Editing a minibinder against taurine--pyruvate aminotransferase

The target was taurine--pyruvate aminotransferase from Pseudomonadota, and the sequence used may represent a single domain of the enzyme.

Target sequence: MAIANLKALRDENHVTNVRDNTGPYLQKTLREVFDNHPLIGEVQGTGLVAALQFAEDKSTRRRFANENELAWRCRTIGFEEGVIIRSTLGRMIMAPALIAGRSELDELVEKTKRAIDRTAKEAGLL

The starting design was a minibinder of 90 residues in four helices: SHMSFEDLIGRASEVVKEIAEELERRGSPAFAVEFKLQLNDVIAFVKETKAKDPKLVRRYLRLVRRQMSPNLHELFEYIRDIVEEYYASQ

Modelled complex:
């Protein structure tokens, strides 16, 4: 295999930036947007890895019977919105680029929210 | 030569693993994590769609690449090349 041509990649400045800047920013932004969202029962994650758990009832965290179908539909709508968000077990999962800045994270969260809202509207939940 | 769907998935999965391990060995574990997450997602998408729609798969690849760190684009191309080899062999 011709991996021997790998250019040197350096984590160090980017890891520090995630720890001190973009990671906390993403996590805070997600909570600001989704803590009061009627269909998101929990914001999970750390650093640049995050998940938004669909819930039918936020107070009990009861999940939708069709949560996998709902999340998969949201992934498809996200693709139409120009964002990659992943679906597993009724969760929308995001892992932006290590080098993403705050503006890229804002775009990610905005598009993810639009995808969630469109999905909910399509399903008659909003 | 012809590439089966199973060969596509197996080869892509093996190359993702090898690249991620090499990134870890070279002191880039955070980039290794990013690479694995993004490319395992590509492979899952290819599996779920059974690679039946080349235009759809190519559009997904472009979006994943755009969302990845540019530092990883040359490595992403190894996986894209396997996908293109598959389509060329059909």
């Amino acid at each position: 295999m011709a991996i021997a041509n790998l250019k040197a990649l350096r984590d160090e400045n980017h890891v520090t930036n995630v720890r001190d800047n973009t990671g906390p920013y993403l996590q805070k932004t997600l909570r600001e947007v989704f803590d009061n969202h009627p269909l998101i029962g929990e914001v999970q994650g750390t650093g640049l890895v995050a998940a938004l758990q669909f819930a039918e009832d936020k107070s009990t965290r009861r999940r939708f019977a069709n949560e996998n179908e709902l999340a998969w539909r949201c992934r498809t709508i996200g693709f139409e919105e120009g964002v990659i968000i992943r679906s597993t077990l009724g969760r929308m999962i995001m892992a932006p680029a290590l080098i993403a800045g705050r503006s890229e994270l804002d775009e990610l969260v905005e598009k993810t929210k639009r995808a969630i809202d469109r999905t909910a509207k399509e399903a008659g939940l909003l | 030569s012809h590439m089966s769907f199973e060969d596509l998935i197996g080869r892509a999965s093996e190359v993702v693993k090898e690249i991620a391990e090499e990134l870890e060995r070279r002191g880039s574990p955070a980039f290794a994590v990013e690479f694995k997450l993004q490319l395992n997602d590509v492979i899952a998408f290819v599996k779920e769609t059974k690679a039946k729609d080349p235009k759809l798969v190519r559009r997904y690849l472009r979006l994943v690449r755009r969302q990845m760190s540019p530092n990883l684009h040359e490595l992403f191309e190894y996986i894209r090349d396997i996908v293109e080899e598959y389509y060329a062999s059909q």

The site on the target ran from its N-terminal stretch, including Leu6, Leu9 and Asp11, across the Ala95 to Ile99 loop, to a surface where hydrophobic Phe79 and Ile84 lay beside positively charged Arg75 and Arg86. All structures and effects on binding were computed, not measured. Each mutant was built on the best design so far, called the baseline. Edited residues always belong to the binder, and the partners they touch to the target.

1. The first mutant changed Ser28 to Ala and Glu48 to Ala. Ser28, in a loop, lay against target Leu9 and hydrogen-bonded to its backbone, while Glu48, in helix 2, touched Trp72 and formed a salt bridge with Arg75. Computed against the baseline, the pair was positive for binding and was kept. Ala28 rested on target Arg10, binder Pro29 reached Asp11, and Ala48 had no lasting partner. A better-seated loop may have outweighed the lost salt bridge.

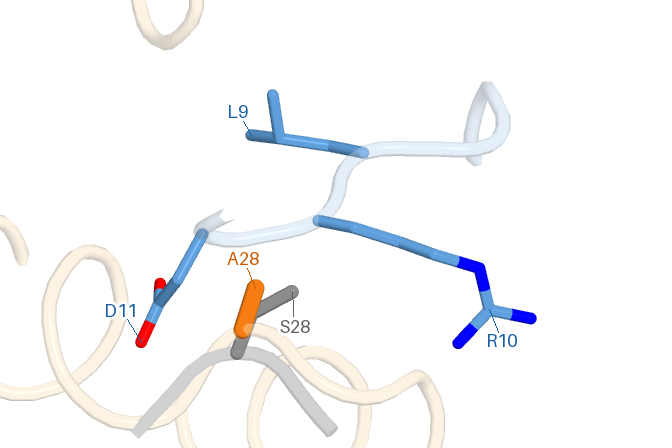
Ser28 to Ala, with the old side chain in gray, the new one in orange, and target Leu9, Arg10 and Asp11 in blue. Here and below, any dashes link polar atoms that lie close in one sampled model; the discussion ignores those that don't recur across predictions.

2. Next came Arg26 to Gln and the reversal of Ala48 to Glu. Arg26, in helix 1, touched target Leu6 and bonded through its backbone to Arg10, whereas Ala48 was unengaged. This mutant was predicted to be a better binder and became the baseline. Gln26 only grazed the target's Leu6 to Arg10 stretch, while Glu48 recovered Trp72 and Arg75. Either the restored salt bridge or less positive charge near target Lys7 and Arg10 could have helped.

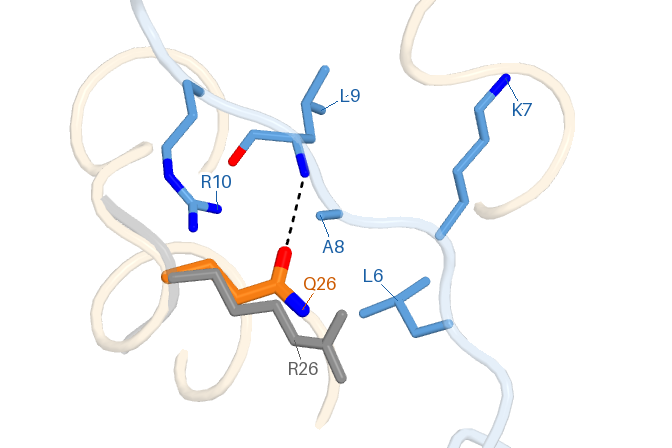
Arg26 to Gln beside target Leu6 through Arg10.

3. Helix 4 received Glu74 to Arg and Tyr78 to Phe. Glu74 brushed target Lys7, and Tyr78 lay on Ala2 and Ile3, hydrogen-bonding to the Ala2 backbone. In the model, this binder engaged the target less tightly than the baseline, and it was dropped. Neither new residue held a contact. Losing the tyrosine's interactions or placing a positive charge near Lys7 might explain the result.

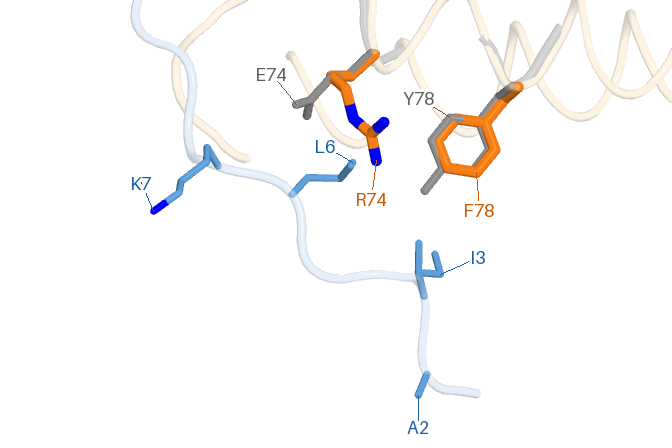
Tyr78 to Phe and Glu74 to Arg with target Ala2, Ile3, Leu6 and Lys7.

4. Val64 to Glu was paired with Leu72 to Val. Val64, in helix 3, sat against target Ile84, and Leu72, in helix 4, just reached Leu9. Carrying these edits, the binder was expected to attach far less firmly, so the baseline stood. No reliable bound arrangement emerged. Burying a carboxylate against hydrophobic Ile84 was a plausible cost, though shortening Leu72 could also have disturbed the binder's own packing.

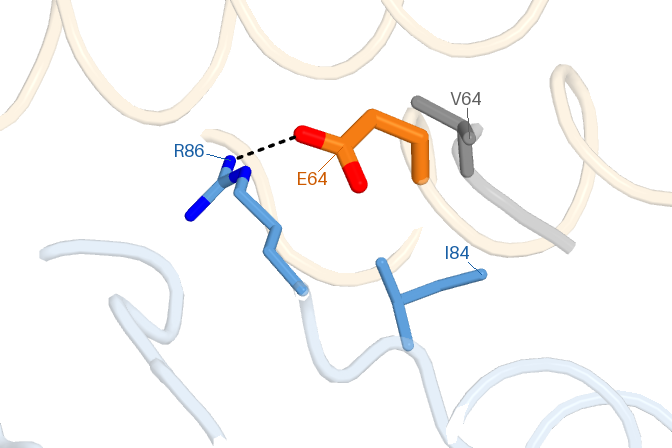
Val64 to Glu near target Ile84 and Arg86.

5. This mutant combined Gln38 to Tyr with Tyr60 to Phe. Gln38, in helix 2, hydrogen-bonded to the backbone of target Ala95. Tyr60, in helix 3, bonded to Arg75 and lay on Phe79 and Ile84. The edited form was predicted to grip more tightly, and both edits were carried forward. Tyr38 met Ile84, Phe60 retained Phe79 and Ile84, and binder Phe45 joined in at Phe79. Fuller coverage of this hydrophobic patch probably repaid the lost polar contacts, including binder Asp41's salt bridge to Arg75.

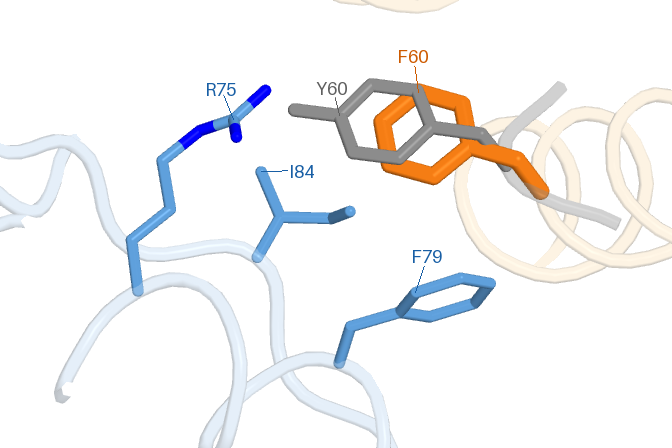
Tyr60 to Phe with target Arg75, Phe79 and Ile84.

6. Phe31 to Ile came with Val64 to Thr. Phe31, in helix 2, nestled among target Arg10, Asp11, His14, Leu98 and Ile99, while Val64 now only skimmed Ile84. With these edits, the binder was expected to bind far less avidly and was set aside. It could not be placed on the target with confidence. A smaller, branched side chain likely failed to fill the ring's space, although the polar threonine may have contributed.

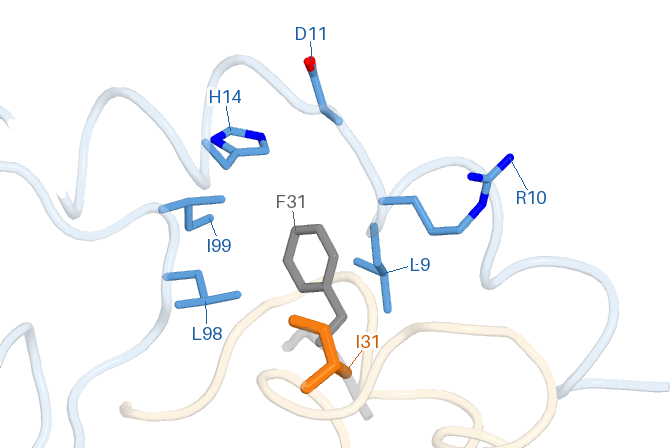
Phe31 to Ile among target Leu9, Arg10, Asp11, His14, Leu98 and Ile99.

7. The edits were Asp41 to Glu and Phe60 to Val. Asp41, in helix 2, formed a salt bridge with target Arg86, and Phe60 covered Phe79 and Ile84. The computed effect on binding was negative, leaving the baseline unchanged. Glu41 bridged both Arg75 and Arg86, but Val60 lost Ile84, and binder Leu56 and Arg59 left Phe79. The added charge pair apparently could not compensate for thinner hydrophobic packing.

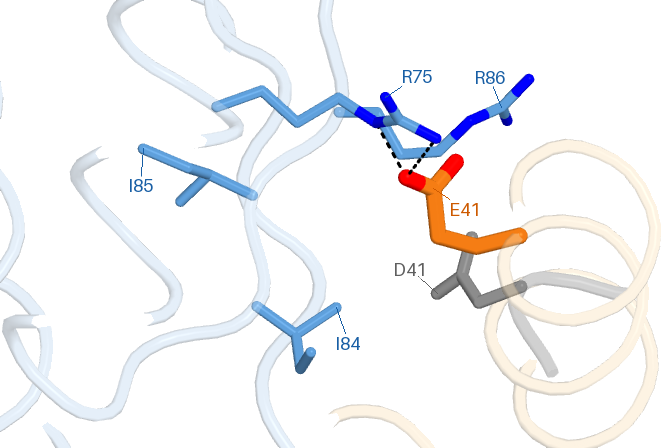
Asp41 to Glu with target Arg75, Ile84 and Arg86.

8. Helix 2 took Glu34 to Val and Asp41 to Gln. Glu34 rested on target Ala97 and hydrogen-bonded to the Leu98 backbone, while Asp41 paired with Arg86. The mutant was predicted to be a much worse binder than the baseline and was discarded. Its position on the target was uncertain. Valine's side chain cannot hydrogen-bond and glutamine cannot form a salt bridge, so either edit could have removed an anchor.

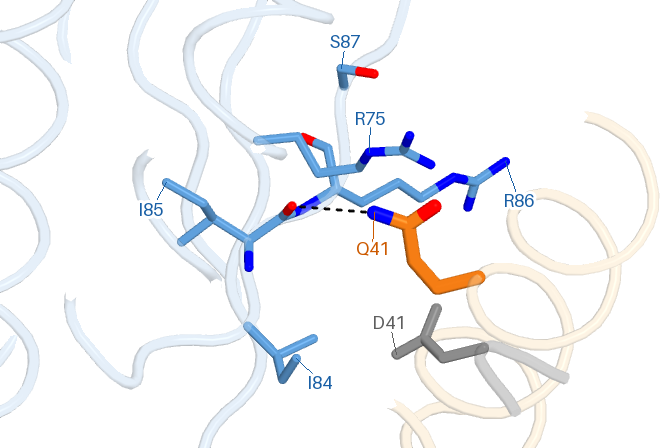
Asp41 to Gln near target Arg75 and Ile84 through Ser87.

9. Glu18 to Tyr accompanied Glu34 to Tyr. Glu18, in helix 1, made only glancing contact with target Met1, while Glu34 held Ala97 and Leu98. As modelled, the binder bearing these edits engaged the target far less tightly, and neither was kept. There was no dependable complex to inspect. Position 34 seemed the likelier cause, since a bulky ring would be a poor substitute for a carboxylate fitted against backbone.

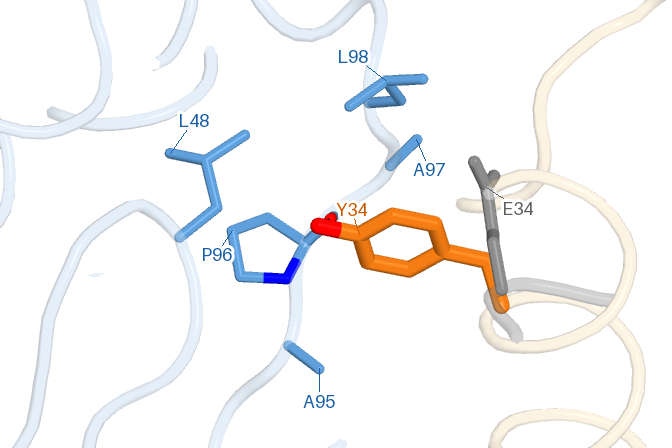
Glu34 to Tyr beside target Leu48 and Ala95 through Leu98.

10. Phe45 to Tyr was made with Pro70 to Ser. Phe45, in helix 2, touched target Phe79, and Pro70, in helix 4, touched Ile99. Carrying both, the binder was predicted to attach more firmly, and it became the baseline. Tyr45 stayed on Phe79, and Ser70 scarcely reached Ile99, but binder Ser69 gained a hydrogen bond to the Ile99 backbone. Binder Gln26 and Ala28 also met Ala8 and Asp11, respectively, as some other contacts lapsed. Removing the rigid proline perhaps let the neighbouring loop settle, though neither edit was tested alone.

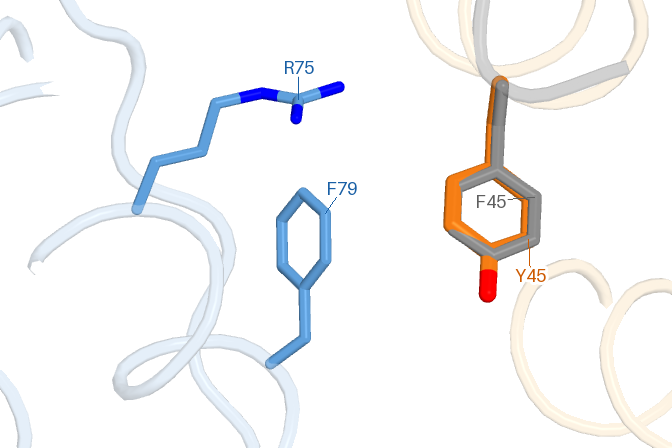
Phe45 to Tyr with target Arg75 and Phe79.

11. This mutant carried Ala30 to Ser and Arg66 to Lys. Ala30, in helix 2, touched target Asp11 and Leu98, with its backbone bonded to Asp11. Arg66, in helix 3, sat near the similarly charged Lys111. The binder was expected to bind less avidly, so the baseline remained. Ser30 added a hydrogen bond to Asp11, but it and binder Ala28 no longer packed against that residue, and Lys66 left the repulsion in place. Snug packing may have mattered more than the extra bond.

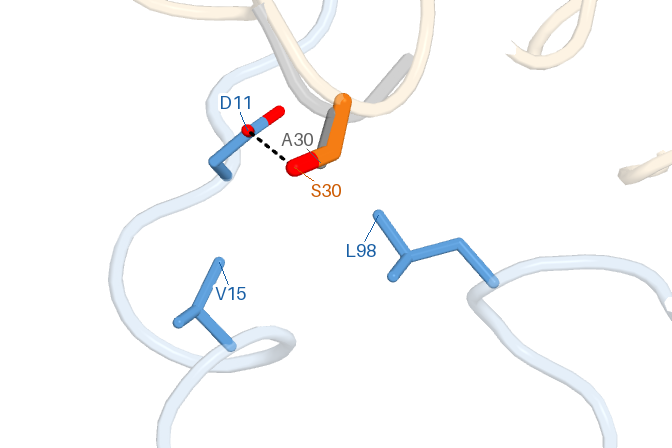
Ala30 to Ser beside target Asp11, Val15 and Leu98.

12. Phe31 to His was combined with Leu63 to Ile. Phe31 filled its pocket between the target's N-terminal stretch and Leu98 and Ile99. Leu63, in helix 3, spanned Phe79, Gly82, Val83 and Ile84. This form's predicted grip was far looser, and it was not retained. His31 kept only Leu9 and Leu98, hydrogen-bonding to the Leu9 backbone, and Ile63 lost Phe79. Together with mutant 6, this suggested that the pocket preferred a large nonpolar ring.

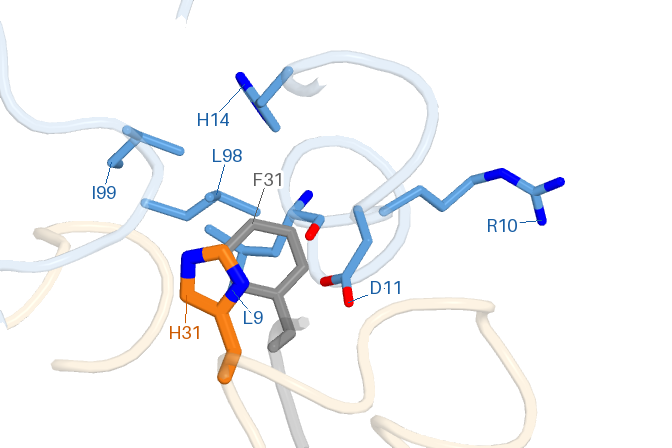
Phe31 to His among target Leu9, Arg10, Asp11, His14, Leu98 and Ile99.

13. Pro29 to Arg came with Leu75 to Ile. Pro29, at the start of helix 2, grazed target Asp11, and Leu75, in helix 4, lay on Leu6. Computed against the baseline, the pair was strongly negative for binding and was dropped. Arg29 found no stable partner, Ile75 hardly reached Leu6, and binder Gln26, Ala28 and Ala30 lost packing contacts. Proline may have shaped that turn, though the weakened Leu6 contact could also have mattered.

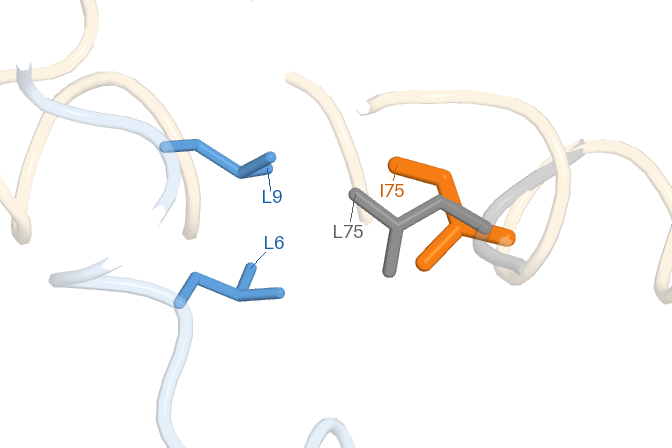
Leu75 to Ile near target Leu6 and Leu9.

14. The next edits were Tyr38 to Gly and Leu75 to His, at residues resting on target Ile84 and Leu6, respectively. The mutant was a worse binder by prediction, and the baseline held. Neither replacement maintained a contact, and helix 1 of the binder lost packing against Ile3, Leu6 and Ala8. Uncovering hydrophobic target surface was the likely cost, and glycine may also have loosened helix 2.

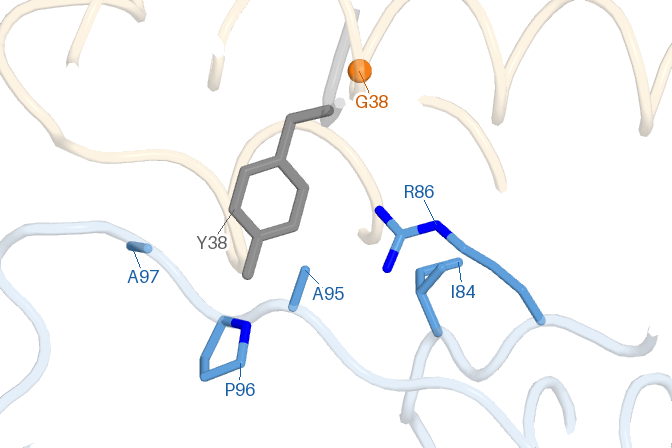
Tyr38 to Gly with target Ile84, Arg86 and Ala95 through Ala97.

15. Glu34 to Met was paired with Tyr38 to Trp. Glu34 held target Ala97 and the Leu98 backbone, and Tyr38, a helical turn away, touched Ile84. The binder bearing them was computed to engage far less tightly and was set aside. No trustworthy placement was found. Methionine has roughly glutamate's reach but is a poor hydrogen-bond acceptor, which may explain the loss, although tryptophan could also have crowded the interface.

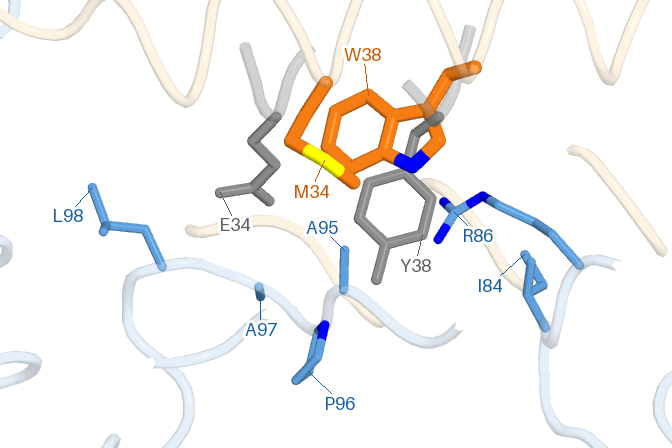
Glu34 to Met and Tyr38 to Trp, overlaid on the baseline's pose, with target Ile84, Arg86 and Ala95 through Leu98.

16. Ile19 to Tyr, in helix 1, accompanied Tyr78 to Glu, in helix 4. Both original residues lay against target Ile3. The binder was expected to attach with about equal firmness, so the baseline was retained. Tyr19 kept Ile3, and Glu78 touched Ala2. This edge of the site seemed adaptable, and Tyr78 looked dispensable, at least alongside Tyr19.

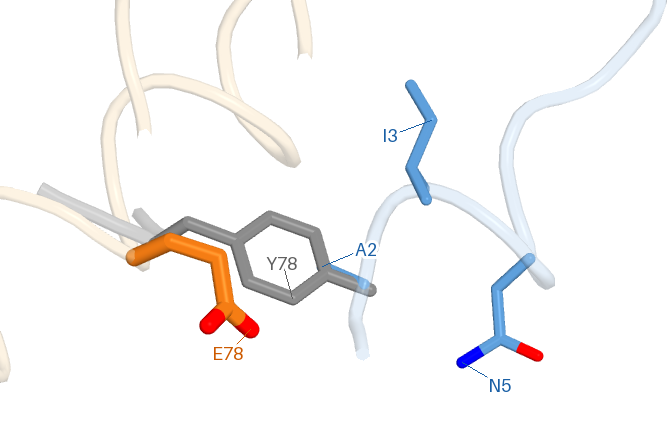
Tyr78 to Glu beside target Ala2, Ile3 and Asn5.

17. This mutant changed Ala12 to Leu in helix 1 and Glu84 to Asp in helix 4. Neither original residue had a persistent target contact. The edited form gripped about as tightly in the model and was not adopted. The new residues were equally unengaged, which probably explained the flat result.

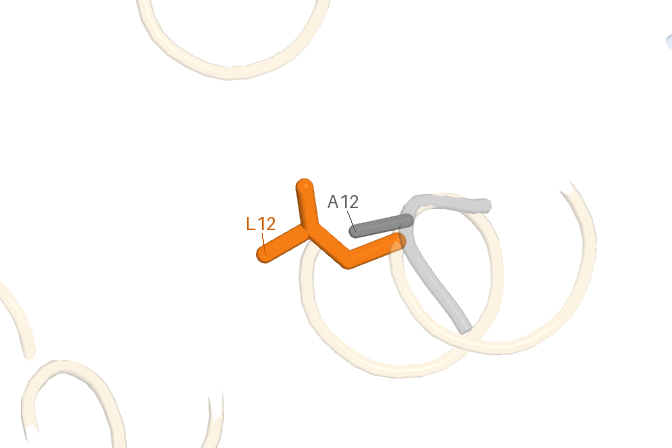
Ala12 to Leu, with no target residue near enough to be drawn.

18. Helix 4 received Asn71 to Leu and Asp81 to Arg. Asn71 touched target Ile99, whereas Asp81 had no regular partner. With these edits, the binder was predicted to bind far less avidly, and the baseline stood. The bound arrangement was unresolved, and the earlier contacts did not explain so large a loss.

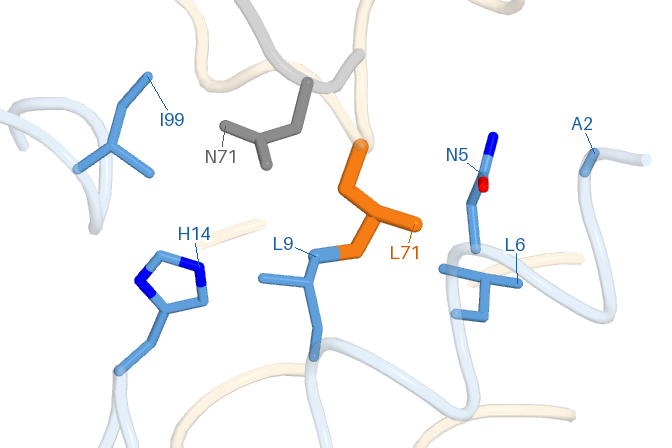
Asn71 to Leu near target Leu6, Leu9, His14 and Ile99.

19. Glu34 to Arg was made with Gln67 to Glu. Glu34 held target Ala97 and Leu98, and Gln67, in a loop, lay across Val83 and Ile84. The computed effect was strongly negative for binding, and neither edit was kept. As with every other replacement of Glu34, no convincing complex formed. Arginine probably could not reproduce the backbone hydrogen bond, and Glu67 may have pressed a charge against nonpolar surface.

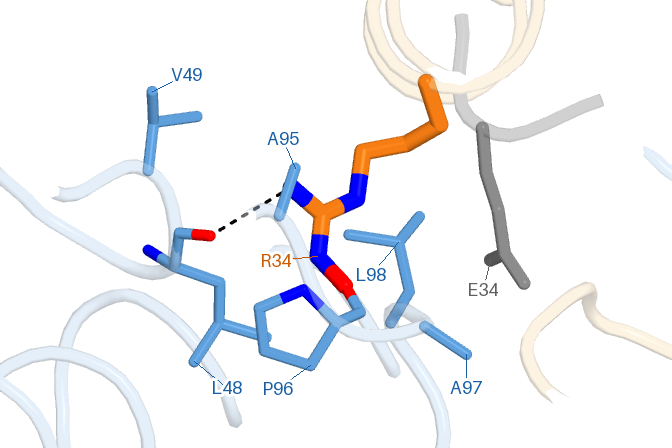
Glu34 to Arg beside target Leu48, Val49 and Ala95 through Leu98.

The best design overall was mutant 10, which had a confidently modelled interface and was predicted to bind far better than the start. It carried Arg26 to Gln, Ser28 to Ala, Gln38 to Tyr, Phe45 to Tyr, Tyr60 to Phe and Pro70 to Ser.

Final sequence: SHMSFEDLIGRASEVVKEIAEELERQGAPAFAVEFKLYLNDVIAYVKETKAKDPKLVRRFLRLVRRQMSSNLHELFEYIRDIVEEYYASQ

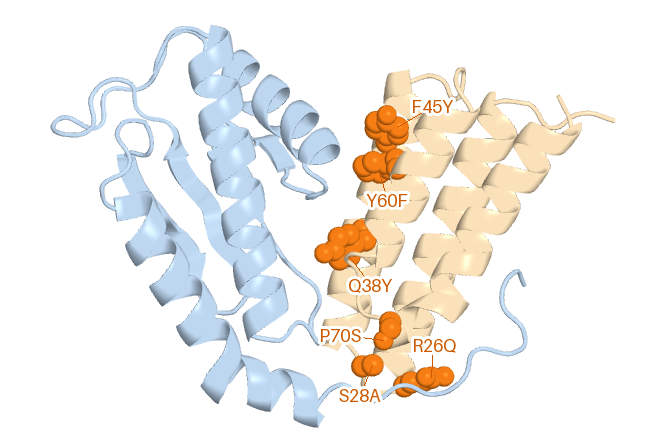
The final complex, with the target in pale blue, the binder in pale orange, and side chains that differ from the start as orange spheres.

Because edits came in pairs, the preferences of individual positions remained inferences. The predictions favored broad hydrophobic coverage of target Phe79 and Ile84, supplied by aromatic rings at binder positions 38, 45 and 60 together with Leu63 and Val64. They also favored binder Phe31 in the pocket by target His14, Leu98 and Ile99, small alanines at 28 and 30 beside target Asp11, and Leu75 against target Leu6. The polar anchors were binder Glu34 on the Leu98 backbone, Ser69 on the same target loop, and the acidic Asp41 and Glu48 facing target Arg86 and Arg75. The predictions argued against replacing Glu34 or Phe31, shrinking the rings at 38 and 60, or putting acidic side chains at 64 and 67 against target Ile84, and they suggested caution with binder Pro29 and Asn71. An added hydrogen bond or salt bridge did not improve predicted binding in mutants that also gave up packing at these central positions.